# Design review: a nanobody against Campylobacter gp16

Target, the Mu-like prophage protein gp16 from Campylobacter: MTKTDIEALKKDYIKLIQTLKTSKFPDDDSRYMYMQANFGKTSLKDMNIDELRTMLDFLGGRLWHRKKKNPNEKATKKQIIMMGEIWKEVARNKTGLALRNFVARVCKRSAPLHLEYLNKEEASTVIIALRRWKNAEQQRDI

Starting nanobody, numbered sequentially along the chain: QVQLQESGGGLVQAGGSLRLSCAASGSESSIDRMGWYRQAPGKQREFVAISLSVITFYAGSVKGRFTISRDNAKNTVYLQMNSLEPEDTAVYYCNVQWDNDRYWGQGTQVTVSA

This is the structural model for those sequences.
């Protein structure tokens, strides 16, 4: 592919992400956290084609030409930190057992003993669920 | 200002085909994105297909059976639906967008009988 073909393709992927983003993200901050945790980036324009395709898989389930990447890729350190930080803000019972029970409900399976054994998609889903909870608590303070 | 005229829905037996059309009028600007969504009874509206400048993108459930195309001179988008299944029964909505403005059609019913 030429440079011009790649730039046109990236433009279309970015437009598609903008079109589909509300399917998974309750707000822009949740999208920025996802991008930062998974790719180390906060702008779609800085993402490469493989990163954009990975984000589209998350938003739309599956791209036409792709199998899912390694579904066992482990959660990043950033994702683990983000889970802990939001948990402290929203949870009344801050015990590790309570967090694991929350994770088990969100992921619909037994939570691993250590949260770094979650895969990247599971960790992203948990972070988004915690953001939804935080947003609901902030609406009550009004 | 922009108006969307959808057509081509109807009743068809499983395995059959339908072709939906959506013509946009009321603006002379080029349309940036054109696509199709559908909503089955009791379900949320879901993405079906979208045409962008370089790519077309399909929901996994319709891949290989549905084809989106567009005629930019007529500001018209089409959805060719082949090998229809009862699960494709829904109201199909045309969606067009340029800049930050989104426009929806009124919907056209597609019913696929067993």
């Amino acid at each position: 592919m030429t440079k011009t073909d790649i730039e046109a393709l990236k433009k279309d992927y970015i437009k598609l992400i903008q079109t589909l983003k509300t399917s998974k993200f309750p707000d822009d901050d949740s999208r920025y956290m996802y991008m930062q945790a998974n790719f180390g980036k906060t702008s779609l324009k800085d993402m490469n084609i493989d990163e954009l395709r990975t984000m589209l898989d998350f938003l739309g389930g599956r791209l036409w030409h792709r199998k899912k990447k390694n579904p066992n890729e482990k959660a990043t350190k950033k994702q683990i930190i983000m889970m802990g930080e939001i948990w402290k803000e929203v949870a009344r019972n801050k015990t590790g057992l309570a967090l694991r029970n929350f994770v088990a409900r969100v992921c619909k399976r037994s939570a691993p003993l250590h949260l770094e054994y979650l895969n990247k998609e599971e960790a992203s889903t948990v972070i988004i669920a915690l953001r939804r909870w935080k947003n609901a608590e902030q609406q009550r303070d009004i | 200002q922009v108006q969307l005229q959808e057509s081509g829905g109807g009743l068809v037996q499983a395995g059959g085909s339908l072709r939906l059309s959506c013509a946009a009028s009321g603006s002379e600007s080029s349309i940036d994105r054109m696509g199709w969504y559908r909503q089955a009874p009791g379900k949320q509206r879901e993405f079906v297909a979208i045409s962008l400048s370089v790519i077309t993108f399909y929901a996994g459930s319709v891949k290989g059976r549905f084809t989106i195309s567009r005629d930019n001179a007529k500001n018209t988008v089409y959805l060719q639906m082949n090998s229809l299944e009862p699960e494709d029964t829904a109201v199909y909505y045309c969606n067009v967008q340029w800049d930050n403005d989104r426009y929806w059609g009124q919907g056209t019913q597609v019913t696929v009988s067993a």

All structures and binding outcomes here are computed predictions, not measurements.

## Candidate 1

Glutamate in place of Asp32, with leucine in place of Ile55, likely makes the nanobody a looser binder than the starting design. Originally, Asp32 in CDR1 forms a salt bridge with target Lys15, and Ile55 in CDR2 rests against target Asp12 and Tyr13. Both changes are conservative, yet the model cannot place this candidate reliably, so the cause is unclear.

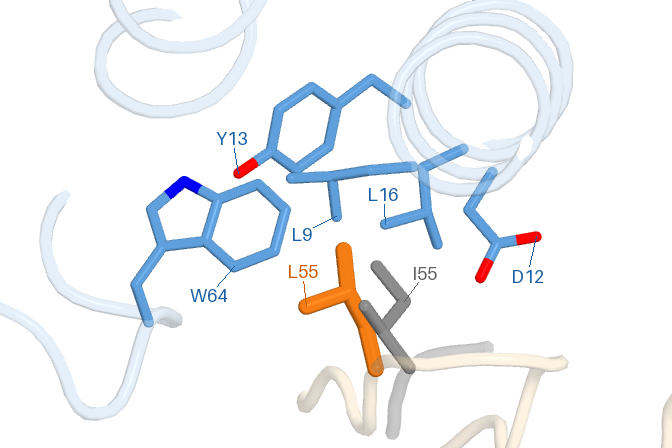
Leucine (new, orange) in place of Ile55 (old, gray), with target residues including Asp12 and Tyr13 in blue. These views use one predicted model apiece and draw its polar contacts as dashes; the text goes by what most predictions agree on, which may be fewer bonds.

## Candidate 2

For phenylalanine in place of Leu52 and glycine in place of Phe57, the computed verdict is detrimental. In the incumbent, both CDR2 residues touch target Leu16, and Phe57 also reaches target Leu20 and Leu63. No dependable complex emerges. Glycine may leave these leucines uncovered, or the new ring may crowd position 52.

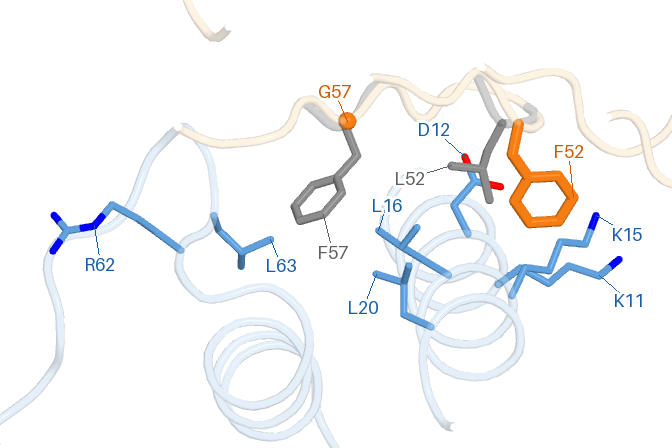
Phenylalanine in place of Leu52 and glycine in place of Phe57, overlaid near target Leu16, Leu20 and Leu63.

## Candidate 3

Introducing glutamate in place of Asp32 and tyrosine in place of Val54 lowers predicted affinity. Val54 sits against target Ala8 and Asp12, where tyrosine may be too bulky. The new binding mode is uncertain, however, and Glu32, shared with candidate 1, could equally be responsible.

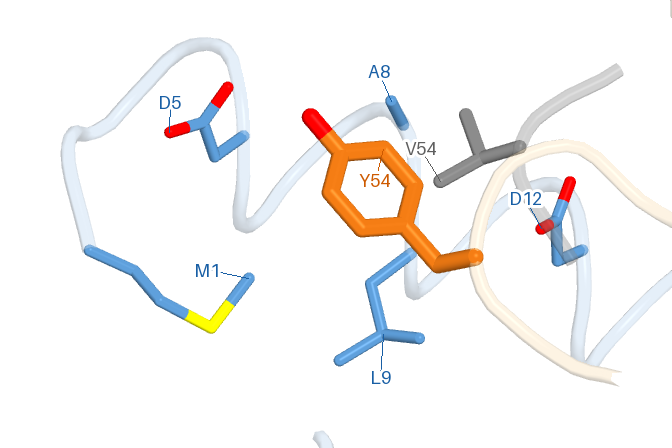
Tyrosine in place of Val54, beside target Ala8, Leu9 and Asp12.

## Candidate 4

If leucine goes in place of Arg33 and tyrosine in place of Phe57, the incumbent is expected to be outperformed. Tyr57 keeps the ring's leucine contacts and adds hydrogen bonds to the backbone of target Leu56 and Gly61, plausibly anchoring the ring through its hydroxyl. Leu33 gives up arginine's hydrogen bonds to target Lys15 and Thr19 but lies against both. Neither change is isolated, and both carry forward.

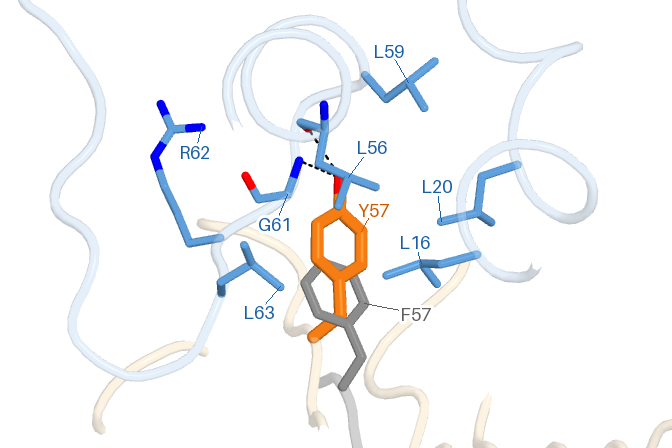
Tyrosine in place of Phe57, among target Leu16, Leu20, Leu56 and Gly61.

## Candidate 5

Once leucine is in place of Val54 and glutamate in place of Thr56, the nanobody becomes a much tighter predicted binder. Thr56 only grazes the target, whereas Glu56 pairs backbones with target Trp64, leans against it, and forms a salt bridge with target Arg66. Leu54 stays against target Ala8 and Leu9, and binder residues 51 to 54 gain hydrogen bonds to that same arginine.

Engaging this stretch of the target probably outweighs the lost backbone bond from binder Ile55 to target Asp12. Both changes join the incumbent.

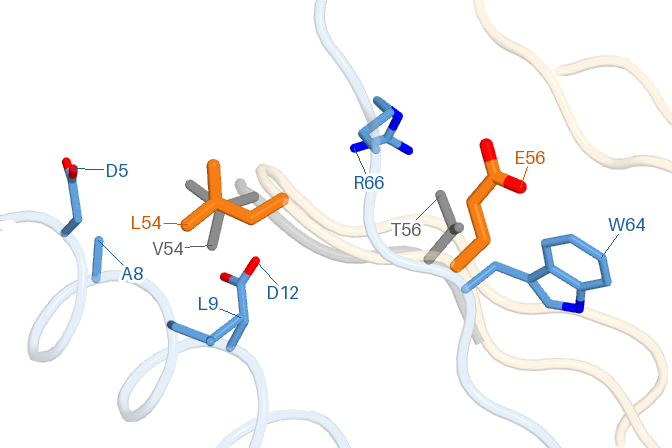
Leucine in place of Val54 and glutamate in place of Thr56, near target Leu9, Trp64 and Arg66.

## Candidate 6

Glutamate in place of Ser51, with phenylalanine in place of Tyr57, likely makes a far looser binder than the incumbent. Glu51 trades a hydrogen bond to target Arg66 for a salt bridge, while binder Asp32 loses its bridge to target Lys15. Phe57 keeps the ring's neighbours but cannot hydrogen-bond to the backbone of target Leu56 and Gly61. This suggests that the hydroxyl matters, though Glu51 may share the blame.

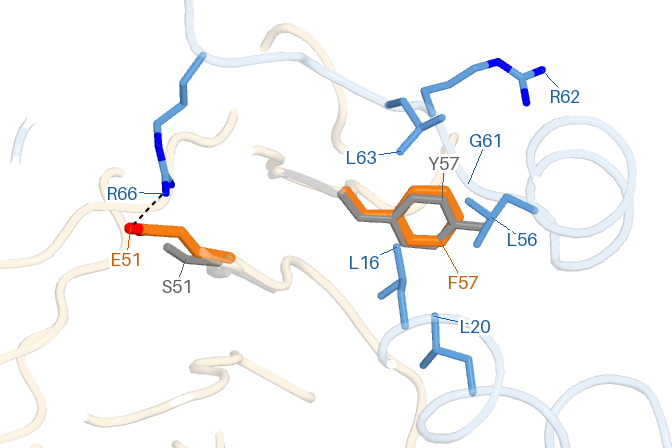
Glutamate in place of Ser51 and phenylalanine in place of Tyr57, overlaid near target Leu56, Gly61 and Arg66.

## Candidate 7

With tyrosine in place of Leu52 and glutamine in place of Tyr57, the predicted effect is strongly detrimental. Leu52 normally nestles against target Asp12, Lys15 and Leu16. The candidate has no reliable placement, so crowding there and the loss of aromatic packing at 57 remain only possible explanations.

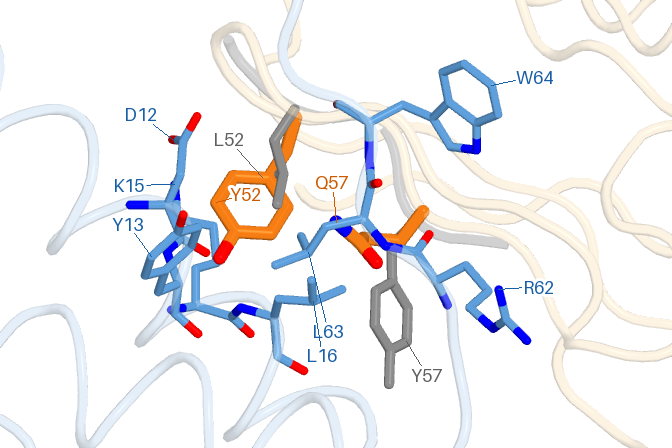
Tyrosine in place of Leu52 and glutamine in place of Tyr57, overlaid near target Lys15, Leu16 and Leu63.

## Candidate 8

Putting lysine in place of Ser53 and glycine in place of Leu54 reduces modelled affinity. Lys53 forms a salt bridge with target Asp12, but both positions lose their backbone bonds to target Asp12 and Arg66. Glycine also abandons target Ala8 and Leu9, and its flexibility may loosen the loop.

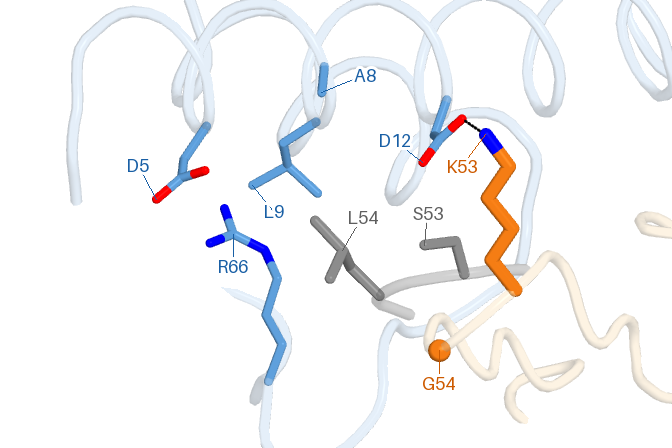
Lysine in place of Ser53 and glycine in place of Leu54, near target Ala8, Asp12 and Arg66.

## Candidate 9

If leucine goes in place of Ile55 and tryptophan in place of Tyr58, the incumbent is predicted to be roughly matched. Leu55 additionally reaches target Leu16, while binder Leu33 and Leu52 lose touch with target Thr19 and Lys15, respectively. Trp58 preserves the backbone pairing with target Arg62. Gains and losses may cancel, and neither change is kept.

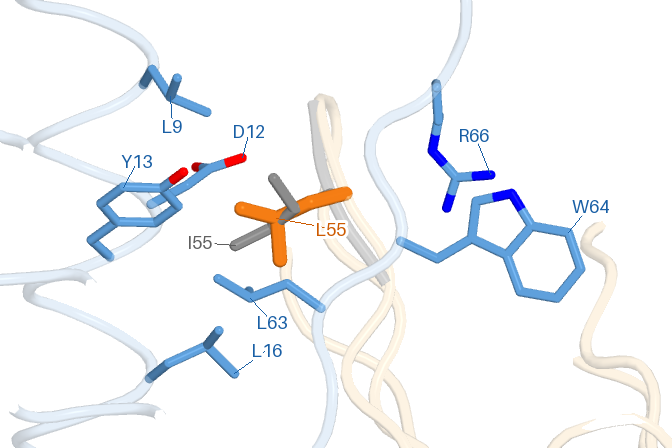
Leucine in place of Ile55, among target Asp12, Tyr13, Leu16 and Leu63.

## Candidate 10

With glycine in place of Ile55 and asparagine in place of Tyr57, the nanobody becomes a far weaker binder in the model. The incumbent's side chains each span target helix and strand, with Ile55 touching target Asp12, Tyr13, Leu63 and His65. Shrinking both probably hollows out the interface, although there is no trustworthy structure to show it.

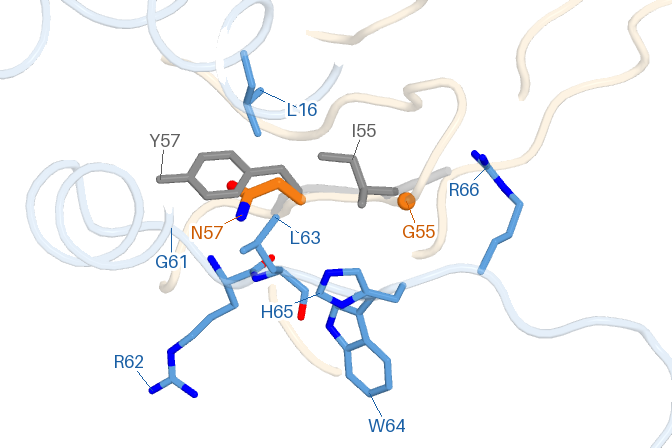
Glycine in place of Ile55 and asparagine in place of Tyr57, overlaid near target Leu16, Leu63 and His65.

## Candidate 11

Lysine in place of Ser53, with leucine in place of Glu56, likely loosens binding. Leu56 retains the contacts with target Trp64 but has no charge to pair with target Arg66, which also loses its hydrogen bonds to binder positions 51 and 53. The new salt bridge from Lys53 to target Asp12 apparently does not compensate.

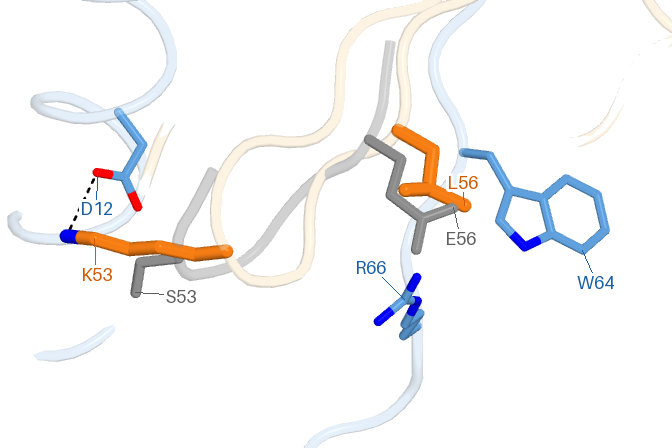
Lysine in place of Ser53 and leucine in place of Glu56, with target Asp12, Trp64 and Arg66.

## Candidate 12

For methionine in place of Leu54 and serine in place of Arg102, the computed verdict is inconsequential. Methionine, also flexible and nonpolar, reproduces leucine's packing and backbone bonds. Arg102 in CDR3 only brushes target Thr19, so little seems lost when serine falls short of it. The incumbent stays.

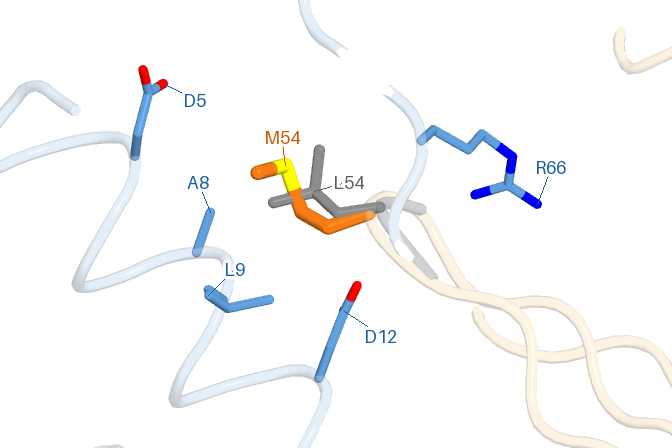
Methionine in place of Leu54, near target Ala8, Leu9 and Arg66.

## Candidate 13

Introducing valine in place of Asp32 and histidine in place of Tyr57 sharply lowers predicted affinity. Val32 touches target Lys15 without a salt bridge. Of tyrosine's broad contacts, the smaller, more polar histidine keeps only target Leu16, and binder residues 51 to 53 lose their bonds to target Arg66. Poor filling at 57 is the likelier cause, though it is not isolated.

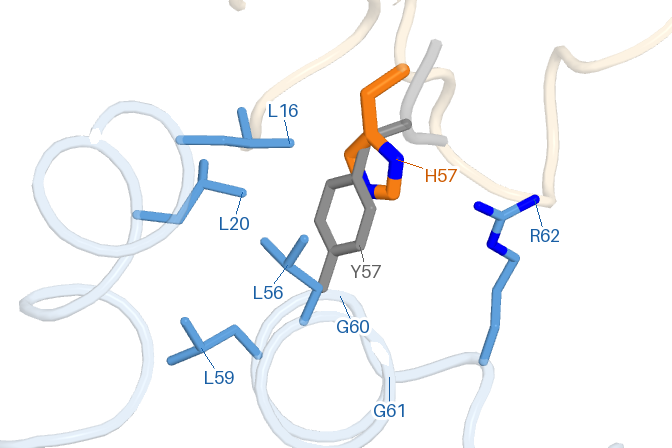
Histidine in place of Tyr57, near target Leu16, Leu20 and Leu56.

## Candidate 14

If valine goes in place of Ile55 and threonine in place of Arg102, the candidate is expected to outperform the incumbent. Val55 still meets target Asp12, Leu63 and His65 but no longer Tyr13, and Thr102 makes no lasting contact. Binder Asp32 also loses its salt bridge to target Lys15, suggesting that this pair is dispensable. The contacts do not explain the gain. Both changes carry forward.

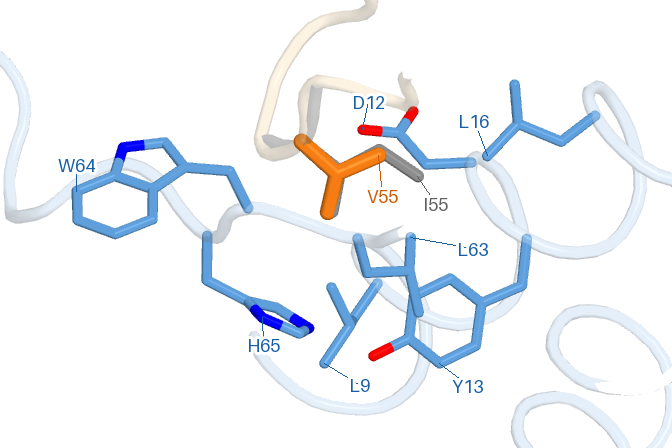
Valine in place of Ile55, overlaid near target Asp12, Tyr13, Leu63 and His65.

## Candidate 15

Once lysine is in place of Tyr57 and tryptophan in place of Tyr58, predicted binding becomes much weaker. The model finds no convincing arrangement. Since Trp58 appears tolerated in candidate 9, suspicion falls on Lys57, which would bring a charge among the target leucines that tyrosine covers.

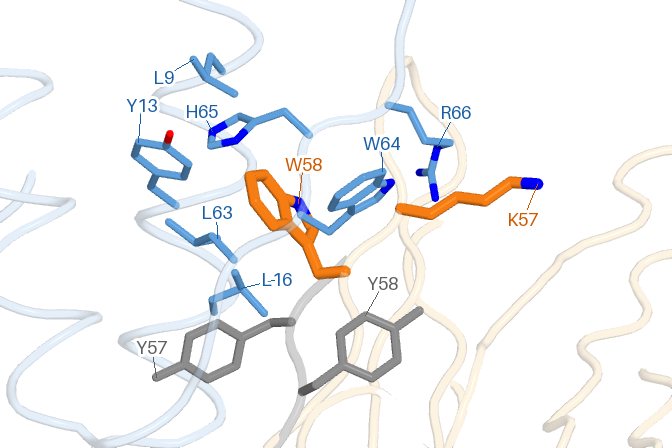
Lysine in place of Tyr57 and tryptophan in place of Tyr58, overlaid near target Leu16, Leu63 and Trp64.

## Candidate 16

Alanine in place of Ser53, with leucine in place of Tyr58, likely gives a looser binder. Both positions keep their backbone bonds. However, binder Glu56 stops packing against target Trp64, and binder Arg70 comes near target Arg66. Lost packing and repulsion between the arginines may explain the decline.

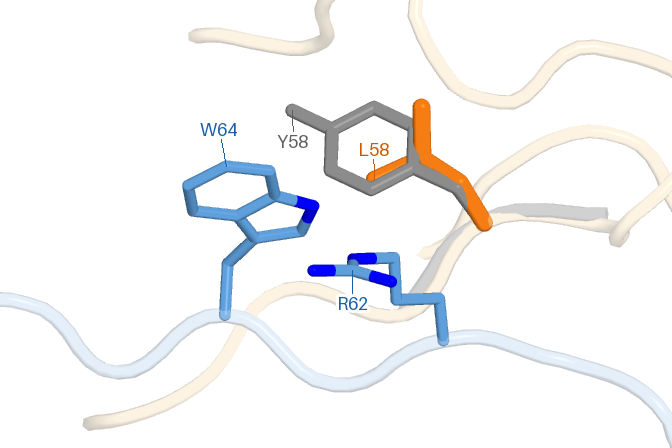
Leucine in place of Tyr58, beside target Arg62 and Trp64.

## Candidate 17

With lysine in place of Ser53 and glycine in place of Asn100, the predicted effect is negligible. Here Lys53 keeps serine's backbone bonds to target Asp12 and Arg66, and position 100 has no stable contact either way. This hints that the declines in candidates 8 and 11 owe more to Gly54 and Leu56 than to lysine. Neither change is adopted.

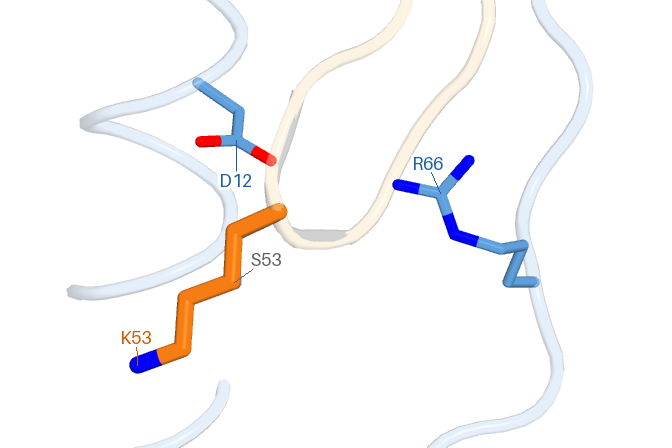
Lysine in place of Ser53, with target Asp12 and Arg66.

## The final design

Candidate 14 is the best overall, with far better predicted binding than the start and a confidently modelled interface. It carries Leu33, Leu54, Val55, Glu56, Tyr57 and Thr102.

Final sequence: QVQLQESGGGLVQAGGSLRLSCAASGSESSIDLMGWYRQAPGKQREFVAISLSLVEYYAGSVKGRFTISRDNAKNTVYLQMNSLEPEDTAVYYCNVQWDNDTYWGQGTQVTVSA

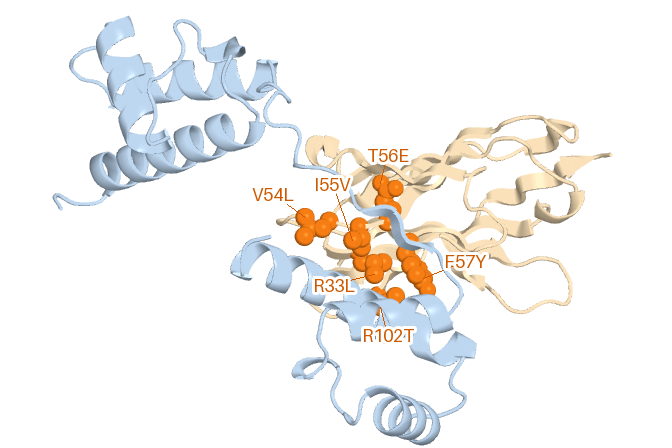
The final complex, with the target pale blue, the binder pale orange and side chains that differ from the start as orange spheres.

## What this target wants

The predictions favor an interface carried by CDR2, with tyrosine at binder position 57. Its ring covers target Leu16, Leu20 and Leu63 while its hydroxyl reaches the target backbone. Every candidate replacing this tyrosine fares far worse, although each also carries another change.

They also favor glutamate at 56, facing target Arg66, and leucine or methionine at 54, against target Ala8 and Leu9. Position 55 suits an aliphatic side chain, valine in the best design, and leucine at 52 remains the safer choice. Positions 53 and 58 bond mainly through their backbones and accept some substitutions, though not alanine and leucine together.

On this evidence, avoid smaller or charged residues at 57, glycine at 54 or 55, aromatic bulk at 52, and changes that break the hydrogen bonds and salt bridge around target Arg66.